# Side-chain recognition between a minibinder and a polyketide cyclase/dehydrase

The target is a polyketide cyclase/dehydrase from Actinomycetota.

Target sequence: MHTKLTLRCETRSISVQAPPAAVLDLVADPRNLPRWAPGLGDSVHADGDDHWLIRNGTSTTRMIVRVAREQGTVDMLSADDPRLGAFTRVLPNGDGSEYQFSMLFPDSVPEPAVQEQLTVVEAELEAVRTLCEAAGSPGDVE

Starting binder: MMSRKEELEEIARDFISWMRFFPDAMDGGELADKLKRLMEELKEEPDVDEELYEEVREFYEEYKRRYEEYRRRRRRRQ

The predicted pose of the binder on its target:
């Protein structure tokens, strides 16, 4: 197989019983990543402009986080190869939200690795829903 | 027109980029096997990008080590 124009794309989404602003408040701030995406990193450090350092044990990854709140988008991408990572969007869904996660995979990634990553993504989306819906519970009226 | 070397190098660069961003959640055996095959194919080509080859080799050695450690732990428990 020679070069093609596209990589494999996988999209997952979840409905969240919280307004788009609440979802964006959580996901647009990379410092929240350990709360919903702990497999990506356990600590997050700003590295100027839209660049962030994500530490996972002894590994450090440089990530670009680009936020366009008026469009509902939060891109969380590899600084080394911005094709990779997560292109995400928060849509209004009634009075709540739909949070969509799209990722691109090189064809060379083995199928079991793709499936494992998609399982992690589904857990991350569930964590976003849980955190945002808990924020709307009686404990948040304080 | 893209040569076999150029295609192999593109495949390797893409895979390394993906592995660098997602390093820790995966079964090392499948990844080590893929890296080994890429190393062997790249070595067959003249004028291979030496920095790329070395990066593939480093990832292979790391994932091979992880898999060997995993196998040792499994054998001790059995």
């Amino acid at each position: 197989m020679h070069t093609k124009l596209t990589l494999r794309c996988e999209t997952r989404s979840i409905s969240v019983q919280a307004p788009p602003a609440a979802v964006l408040d959580l996901v647009a701030d990379p410092r929240n990543l350990p709360r919903w995406a702990p497999g990506l990193g356990d600590s997050v450090h700003a590295d100027g402009d839209d660049h962030w350092l994500i530490r996972n044990g002894t590994s450090t990854t440089r990530m670009i986080v680009r936020v366009a709140r008026e469009q509902g988008t939060v891109d969380m991408l590899s600084a080394d190869d911005p094709r990779l990572g997560a292109f995400t969007r928060v849509l209004p869904n009634g009075d709540g939200s739909e949070y969509q996660f799209s990722m691109l995979f090189p064809d060379s990634v083995p199928e079991p690795a793709v499936q494992e990553q998609l399982t992690v993504v589904e857990a991350e989306l569930e964590a976003v829903r849980t955190l945002c819906e808990a924020a709307g519970s009686p404990g948040d009226v304080e | 027109m893209m040569s076999r070397k150029e295609e192999l190098e593109e495949i390797a660069r893409d895979f390394i980029s993906w592995m660098r961003f997602f390093p820790d959640a995966m079964d090392g055996g499948e990844l080590a096997d893929k890296l080994k095959r890429l190393m062997e194919e790249l070595k067959e080509e003249p004028d291979v990008d030496e920095e790329l080859y070395e990066e593939v080799r480093e990832f292979y050695e790391e994932y091979k080590r992880r898999y060997e450690e995993y196998r040792r732990r499994r054998r001790r428990r059995q």

All structures and binding outcomes described here are computed predictions, not measurements.

## The first helix and the target's 106–110 loop

Per the model, Phe15→Leu with Ala25→Ser probably boosts affinity, and both replacements are carried forward. In the binder's first helix, Leu15 keeps the phenylalanine's contacts with target Ser108 and Val109 but gives up Pro110, which binder Glu30 now reaches. Ser25, in the following loop, only grazes the target. A smaller side chain at 15 may let the binder settle differently, though neither replacement is tested alone.

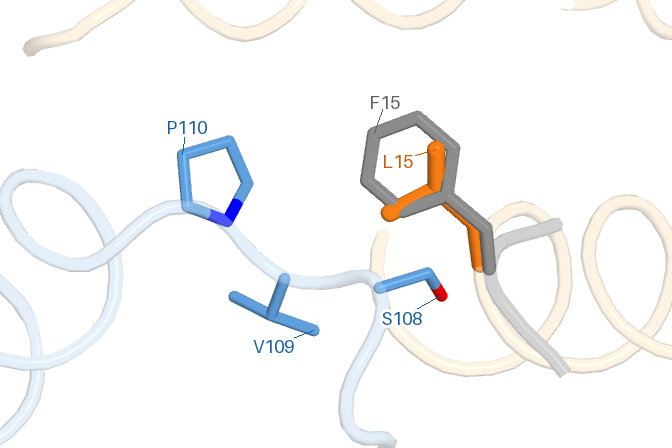
Phe15→Leu beside target Ser108, Val109 and Pro110, with the old side chain gray, the new one orange and target residues blue. Only one of the repeated predictions is pictured each time, with dashes for its possible hydrogen bonds; only those that persist from model to model count as bonds in the text.

If Asp14→Tyr and Glu30→Met are introduced, the predicted verdict is severe impairment, and both are discarded. Binder Asp14 forms a salt bridge with target Arg83, while Glu30, in the second helix, rests against target Pro110 and Pro112. The variant cannot be placed reliably, so losing the charge pair is only a possible cause.

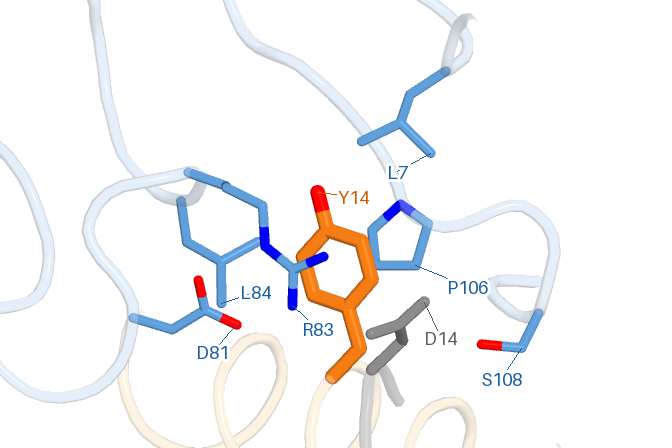
Asp14→Tyr near target Asp81, Arg83 and Pro106.

With Leu15→Ile and Asp24→Glu in place, the target is predicted to be engaged about as well as by the best design so far, which stands. Binder Ile15 retains target Ser108 but loses Val109. Glu24, like the aspartate before it, merely brushes the area around target Asn56, so its extra length seems to offer little.

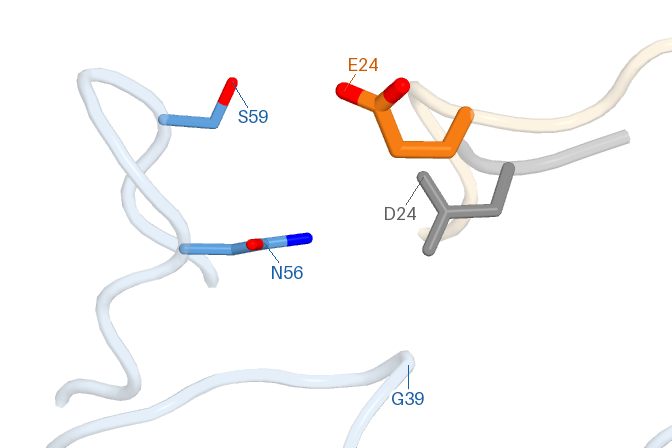
Asp24→Glu near target Gly39, Asn56 and Ser59.

## Binder positions 21 and 22

For Ile11→Val with Phe22→Tyr, the predicted effect is negligible, and neither is kept. Binder residue 11 hardly meets target Ser108 in either form. Either ring at loop position 22 lies against target Gln117, so the added hydroxyl appears to be tolerated.

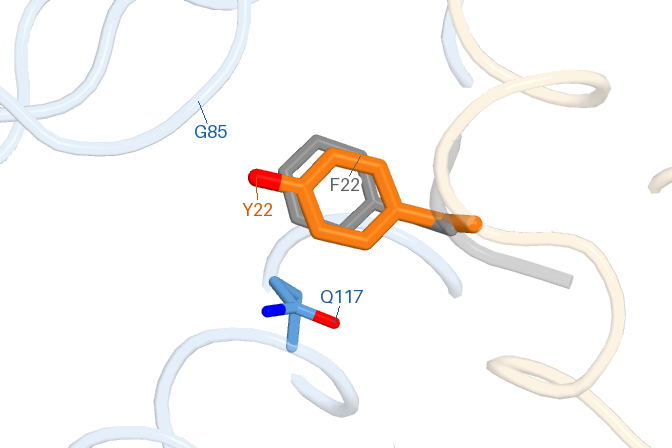
Phe22→Tyr with target Gly85 and Gln117.

The model suggests that Phe21→Val with Phe22→Glu greatly lowers affinity, and the pair is dropped. Binder Phe21 covers a patch formed by target Thr61, Met63, Leu77, Ser78 and Gly85, of which valine reaches only Ser78. Glu22 gains a hydrogen bond to target Gln117, but this probably cannot repay the loss of so much buried surface.

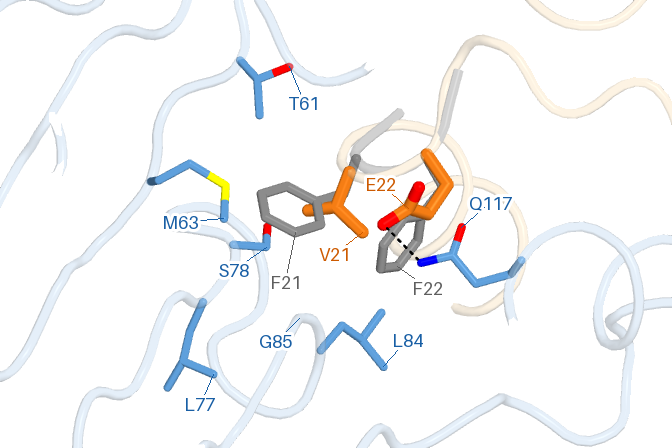
Phe21→Val and Phe22→Glu with target Thr61, Met63, Leu77, Ser78 and Gln117.

Introducing Phe22→Gln and Leu31→Val leaves predicted binding about the same, so the best design so far is unchanged. Binder Gln22 trades ring packing for a hydrogen bond to target Gln117, which also gains one from binder Trp18. The shorter Val31 keeps target Pro110 but loses Ala113. These gains and losses may roughly cancel.

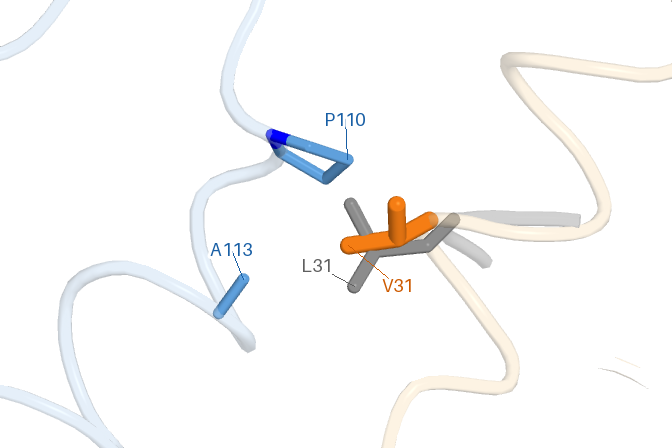
Leu31→Val beside target Pro110 and Ala113.

## Charged and nonpolar contacts on both helices

With Asp14→Val and Leu31→Tyr, the binder is expected to engage the target less well, and neither is adopted. Val14 still touches target Pro106 and removes a like charge near Asp81, but cannot pair with Arg83, which turns to binder Glu10. Tyr31 keeps the leucine's partners, target Pro110 and Ala113. The lost Asp14 bridge may matter, as may the departure of binder Leu15 from target Val109 and of binder Trp18 from target Ala113.

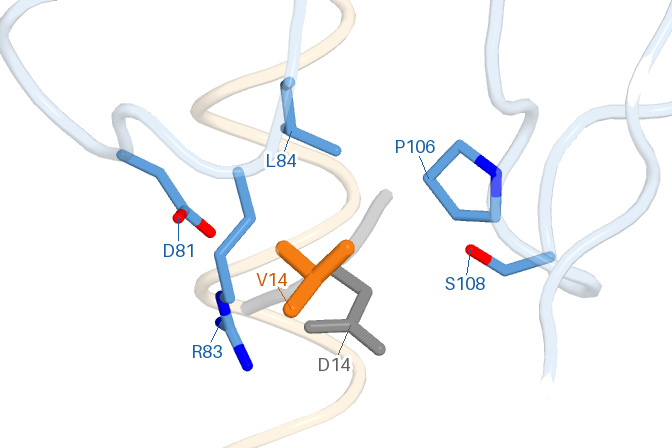
Asp14→Val near target Asp81, Arg83 and Pro106.

Leu15→Ala with Glu30→Met is strongly unfavorable in the prediction and is set aside. No dependable binding geometry emerges. Alanine at 15 may be too short to cover target Ser108 and Val109. Binder Met30 is also suspect, since it appears in the earlier variant that could not be placed.

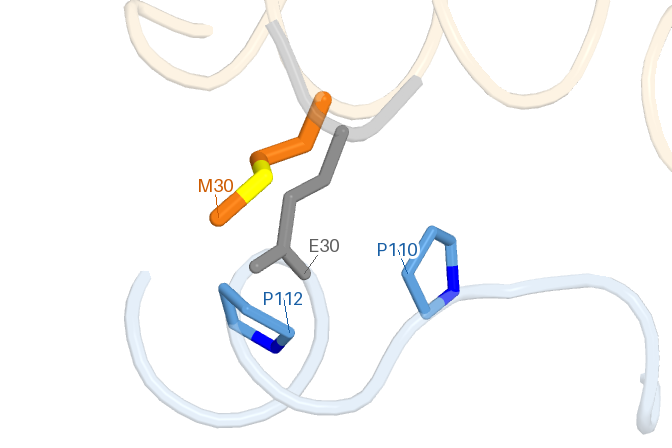
Glu30→Met beside target Pro110 and Pro112.

Per the model, Phe21→Asp with Phe22→Tyr probably lowers affinity sharply, and the best design so far stands. The complex is too uncertain for contacts to be read. Since Tyr22 is tolerated in an earlier trial, Asp21 is the likelier cause: a small, charged group is a poor match for target Met63 and Leu77.

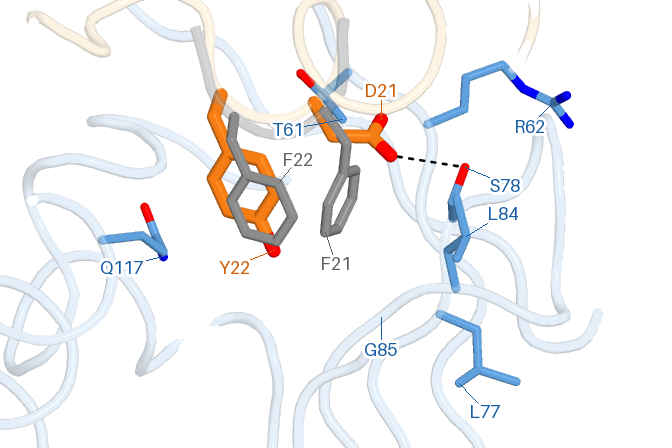
Phe21→Asp and Phe22→Tyr near target Thr61, Leu77, Ser78 and Gln117.

## The surface from target Phe105 to Ala113

If Asp27→Tyr and Glu30→Ala are introduced, the computed verdict is essentially no change, and they are not retained. Binder Asp27 lies against target Pro112 and Ala113, whereas Tyr27 finds no lasting partner. Ala30 still touches target Pro110 and Pro112, suggesting that the glutamate's charge is dispensable.

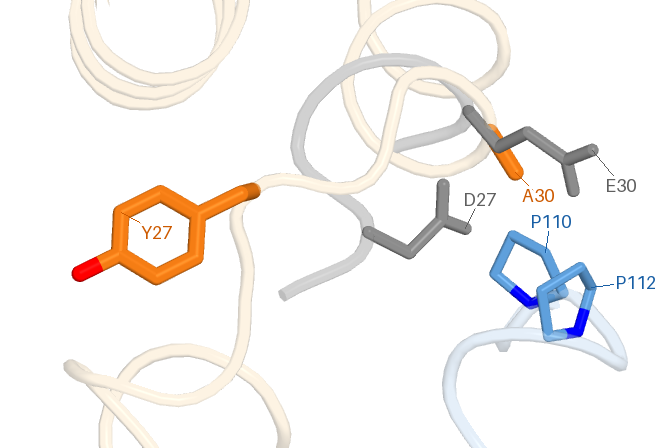
Asp27→Tyr and Glu30→Ala near target Pro110 and Pro112, with the old binder laid onto the new pose.

With Trp18→Tyr and Glu30→Ala in place, predicted engagement improves, giving a new best design so far. Binder Tyr18 holds target Phe105 and Val109 while releasing Pro106 and Ala113, and Ala30 keeps both of the glutamate's proline contacts. The preceding trial hints that the gain comes from the smaller ring, but the contacts, which only diminish, do not explain it.

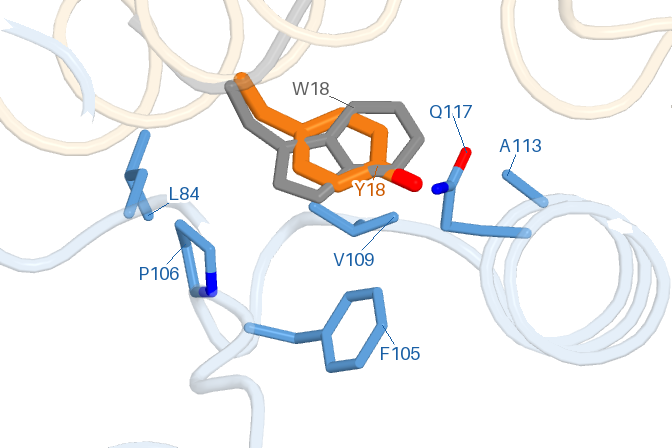
Trp18→Tyr among target Phe105, Pro106, Val109 and Ala113.

The pairing of Tyr18→His and Asp27→Leu is computed to be highly unfavorable and is discarded. Binder His18 keeps target Phe105 and Val109 and adds Pro106, though its more polar ring may suit these greasy neighbors less well. Leu27 leaves target Pro112 and Ala113 and only skims Glu116. Binder Leu31 also loses target Ala113.

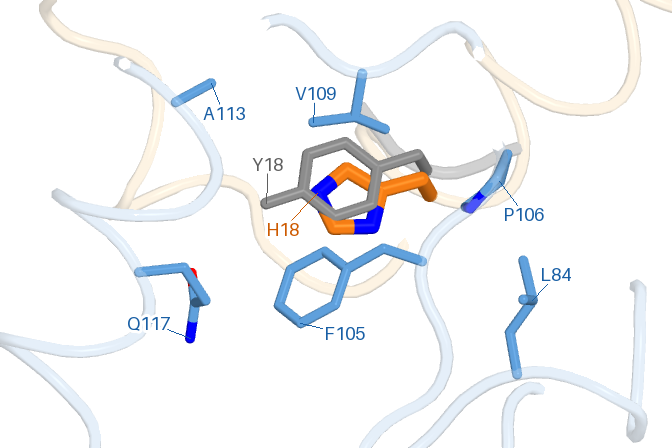
Tyr18→His among target Phe105, Pro106 and Val109.

According to the model, Leu31→Ser with Lys34→Pro probably weakens binding greatly, so neither is kept. Binder Ser31 loses the leucine's hold on target Pro110 and Ala113. Pro34 touches target Pro110 in place of Ser108, but proline lacks a backbone NH and may distort the second helix. Consistent with this, binder Ala30 comes away from target Pro110 and Pro112.

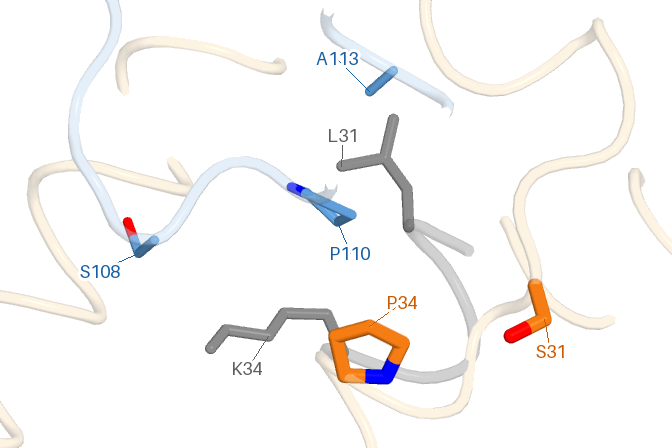
Leu31→Ser and Lys34→Pro near target Ser108, Pro110 and Ala113.

## The first helix and the adjoining binder loop

If Glu7→Gln and Phe22→Tyr are introduced, predicted binding improves, and both are carried forward. Binder residue 7 has no steady partner on the target before or after, and Tyr22 rests on target Gln117 as phenylalanine does. The contacts do not account for the gain, particularly as Tyr22 belongs to an earlier neutral pair.

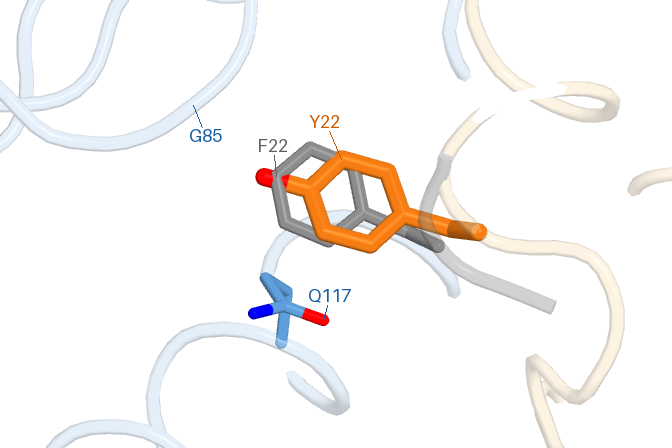
Phe22→Tyr with target Gly85 and Gln117.

Carrying Asp14→Ile and Tyr18→Thr, the binder is predicted to engage the target far less well than the best design so far, which stands. The variant has no trustworthy placement. It removes both the charge that pairs with target Arg83 and the ring that meets target Phe105 and Val109, and either loss could be responsible.

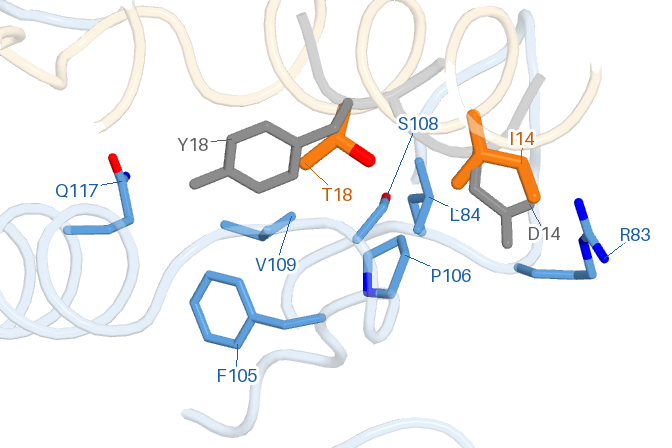
Asp14→Ile and Tyr18→Thr near target Arg83, Phe105, Pro106 and Val109.

Tyr22→Gln with Met26→Glu is unfavorable in the model and is dropped. Binder Gln22 again forms a hydrogen bond to target Gln117, as it does in an earlier neutral trial. Glu26, like the methionine, only grazes target Glu116, but brings a like charge near it. Repulsion is one possible explanation, and binder Asp24 also loses a hydrogen bond to target Asn56.

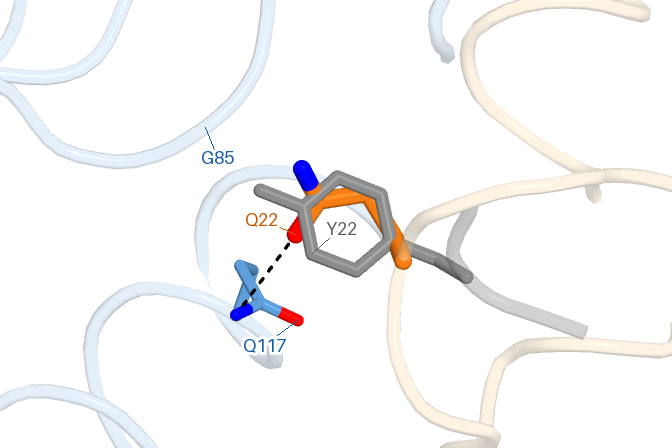
Tyr22→Gln with target Gly85 and Gln117.

Per the model, Asp27→Asn with Leu31→Tyr probably raises affinity, and both are kept. Binder Asn27 forms hydrogen bonds to the backbone of target Pro112 and to Glu116, which also bonds to the backbone of binder Met26. An amide can donate hydrogen bonds where a charged aspartate cannot, making Asn27 an attractive explanation. Tyr31 preserves contact with target Pro110 and Ala113, and its share of the gain is unresolved.

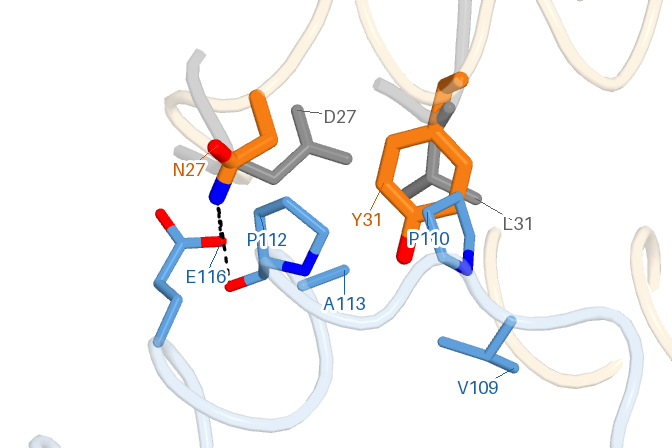
Asp27→Asn and Leu31→Tyr with target Pro110, Pro112, Ala113 and Glu116.

## The assembled interface

This last variant is the best overall, with a confidently modelled interface and far better predicted binding than the starting binder. It carries Glu7→Gln, Phe15→Leu, Trp18→Tyr, Phe22→Tyr, Ala25→Ser, Asp27→Asn, Glu30→Ala and Leu31→Tyr.

Final binder: MMSRKEQLEEIARDLISYMRFYPDSMNGGAYADKLKRLMEELKEEPDVDEELYEEVREFYEEYKRRYEEYRRRRRRRQ

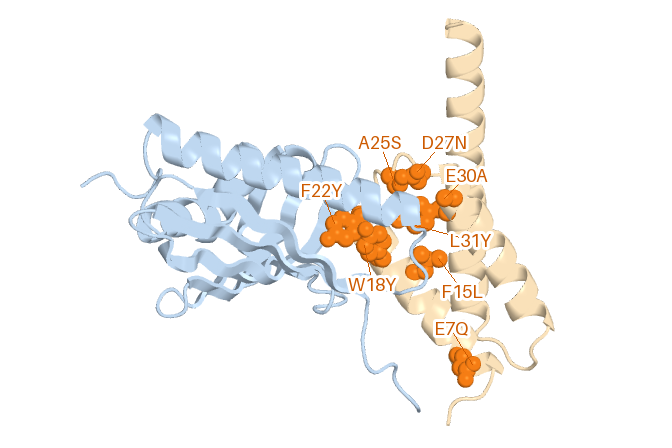
The whole final complex, with the target pale blue, the binder pale orange and side chains that differ from the start as orange spheres.

## What the target asks of a binder

Because every trial pairs two replacements, preferences at single positions are inferences. The predictions favor an aromatic core on the binder's first helix, with Phe21 over the target's Met63 and Leu77 patch and Tyr18 against target Phe105 and Val109. Nearby, they favor a mid-sized aliphatic residue at binder position 15 and an aspartate at 14 to pair with target Arg83.

In the binder's loop, they favor hydrogen-bond donors facing target Glu116, as Ser25 and Asn27 provide, while position 22 accepts an aromatic ring or glutamine beside target Gln117. On the second helix, alanine suffices at 30, and a sizeable residue at 31 covers target Pro110 and Ala113.

The predictions argue against small or charged residues at binder position 21, histidine or threonine at 18, alanine at 15 and loss of the charge at 14. Glutamate at 26, leucine at 27, methionine at 30, and serine at 31 combined with proline at 34 likewise appear only in designs predicted to bind less well.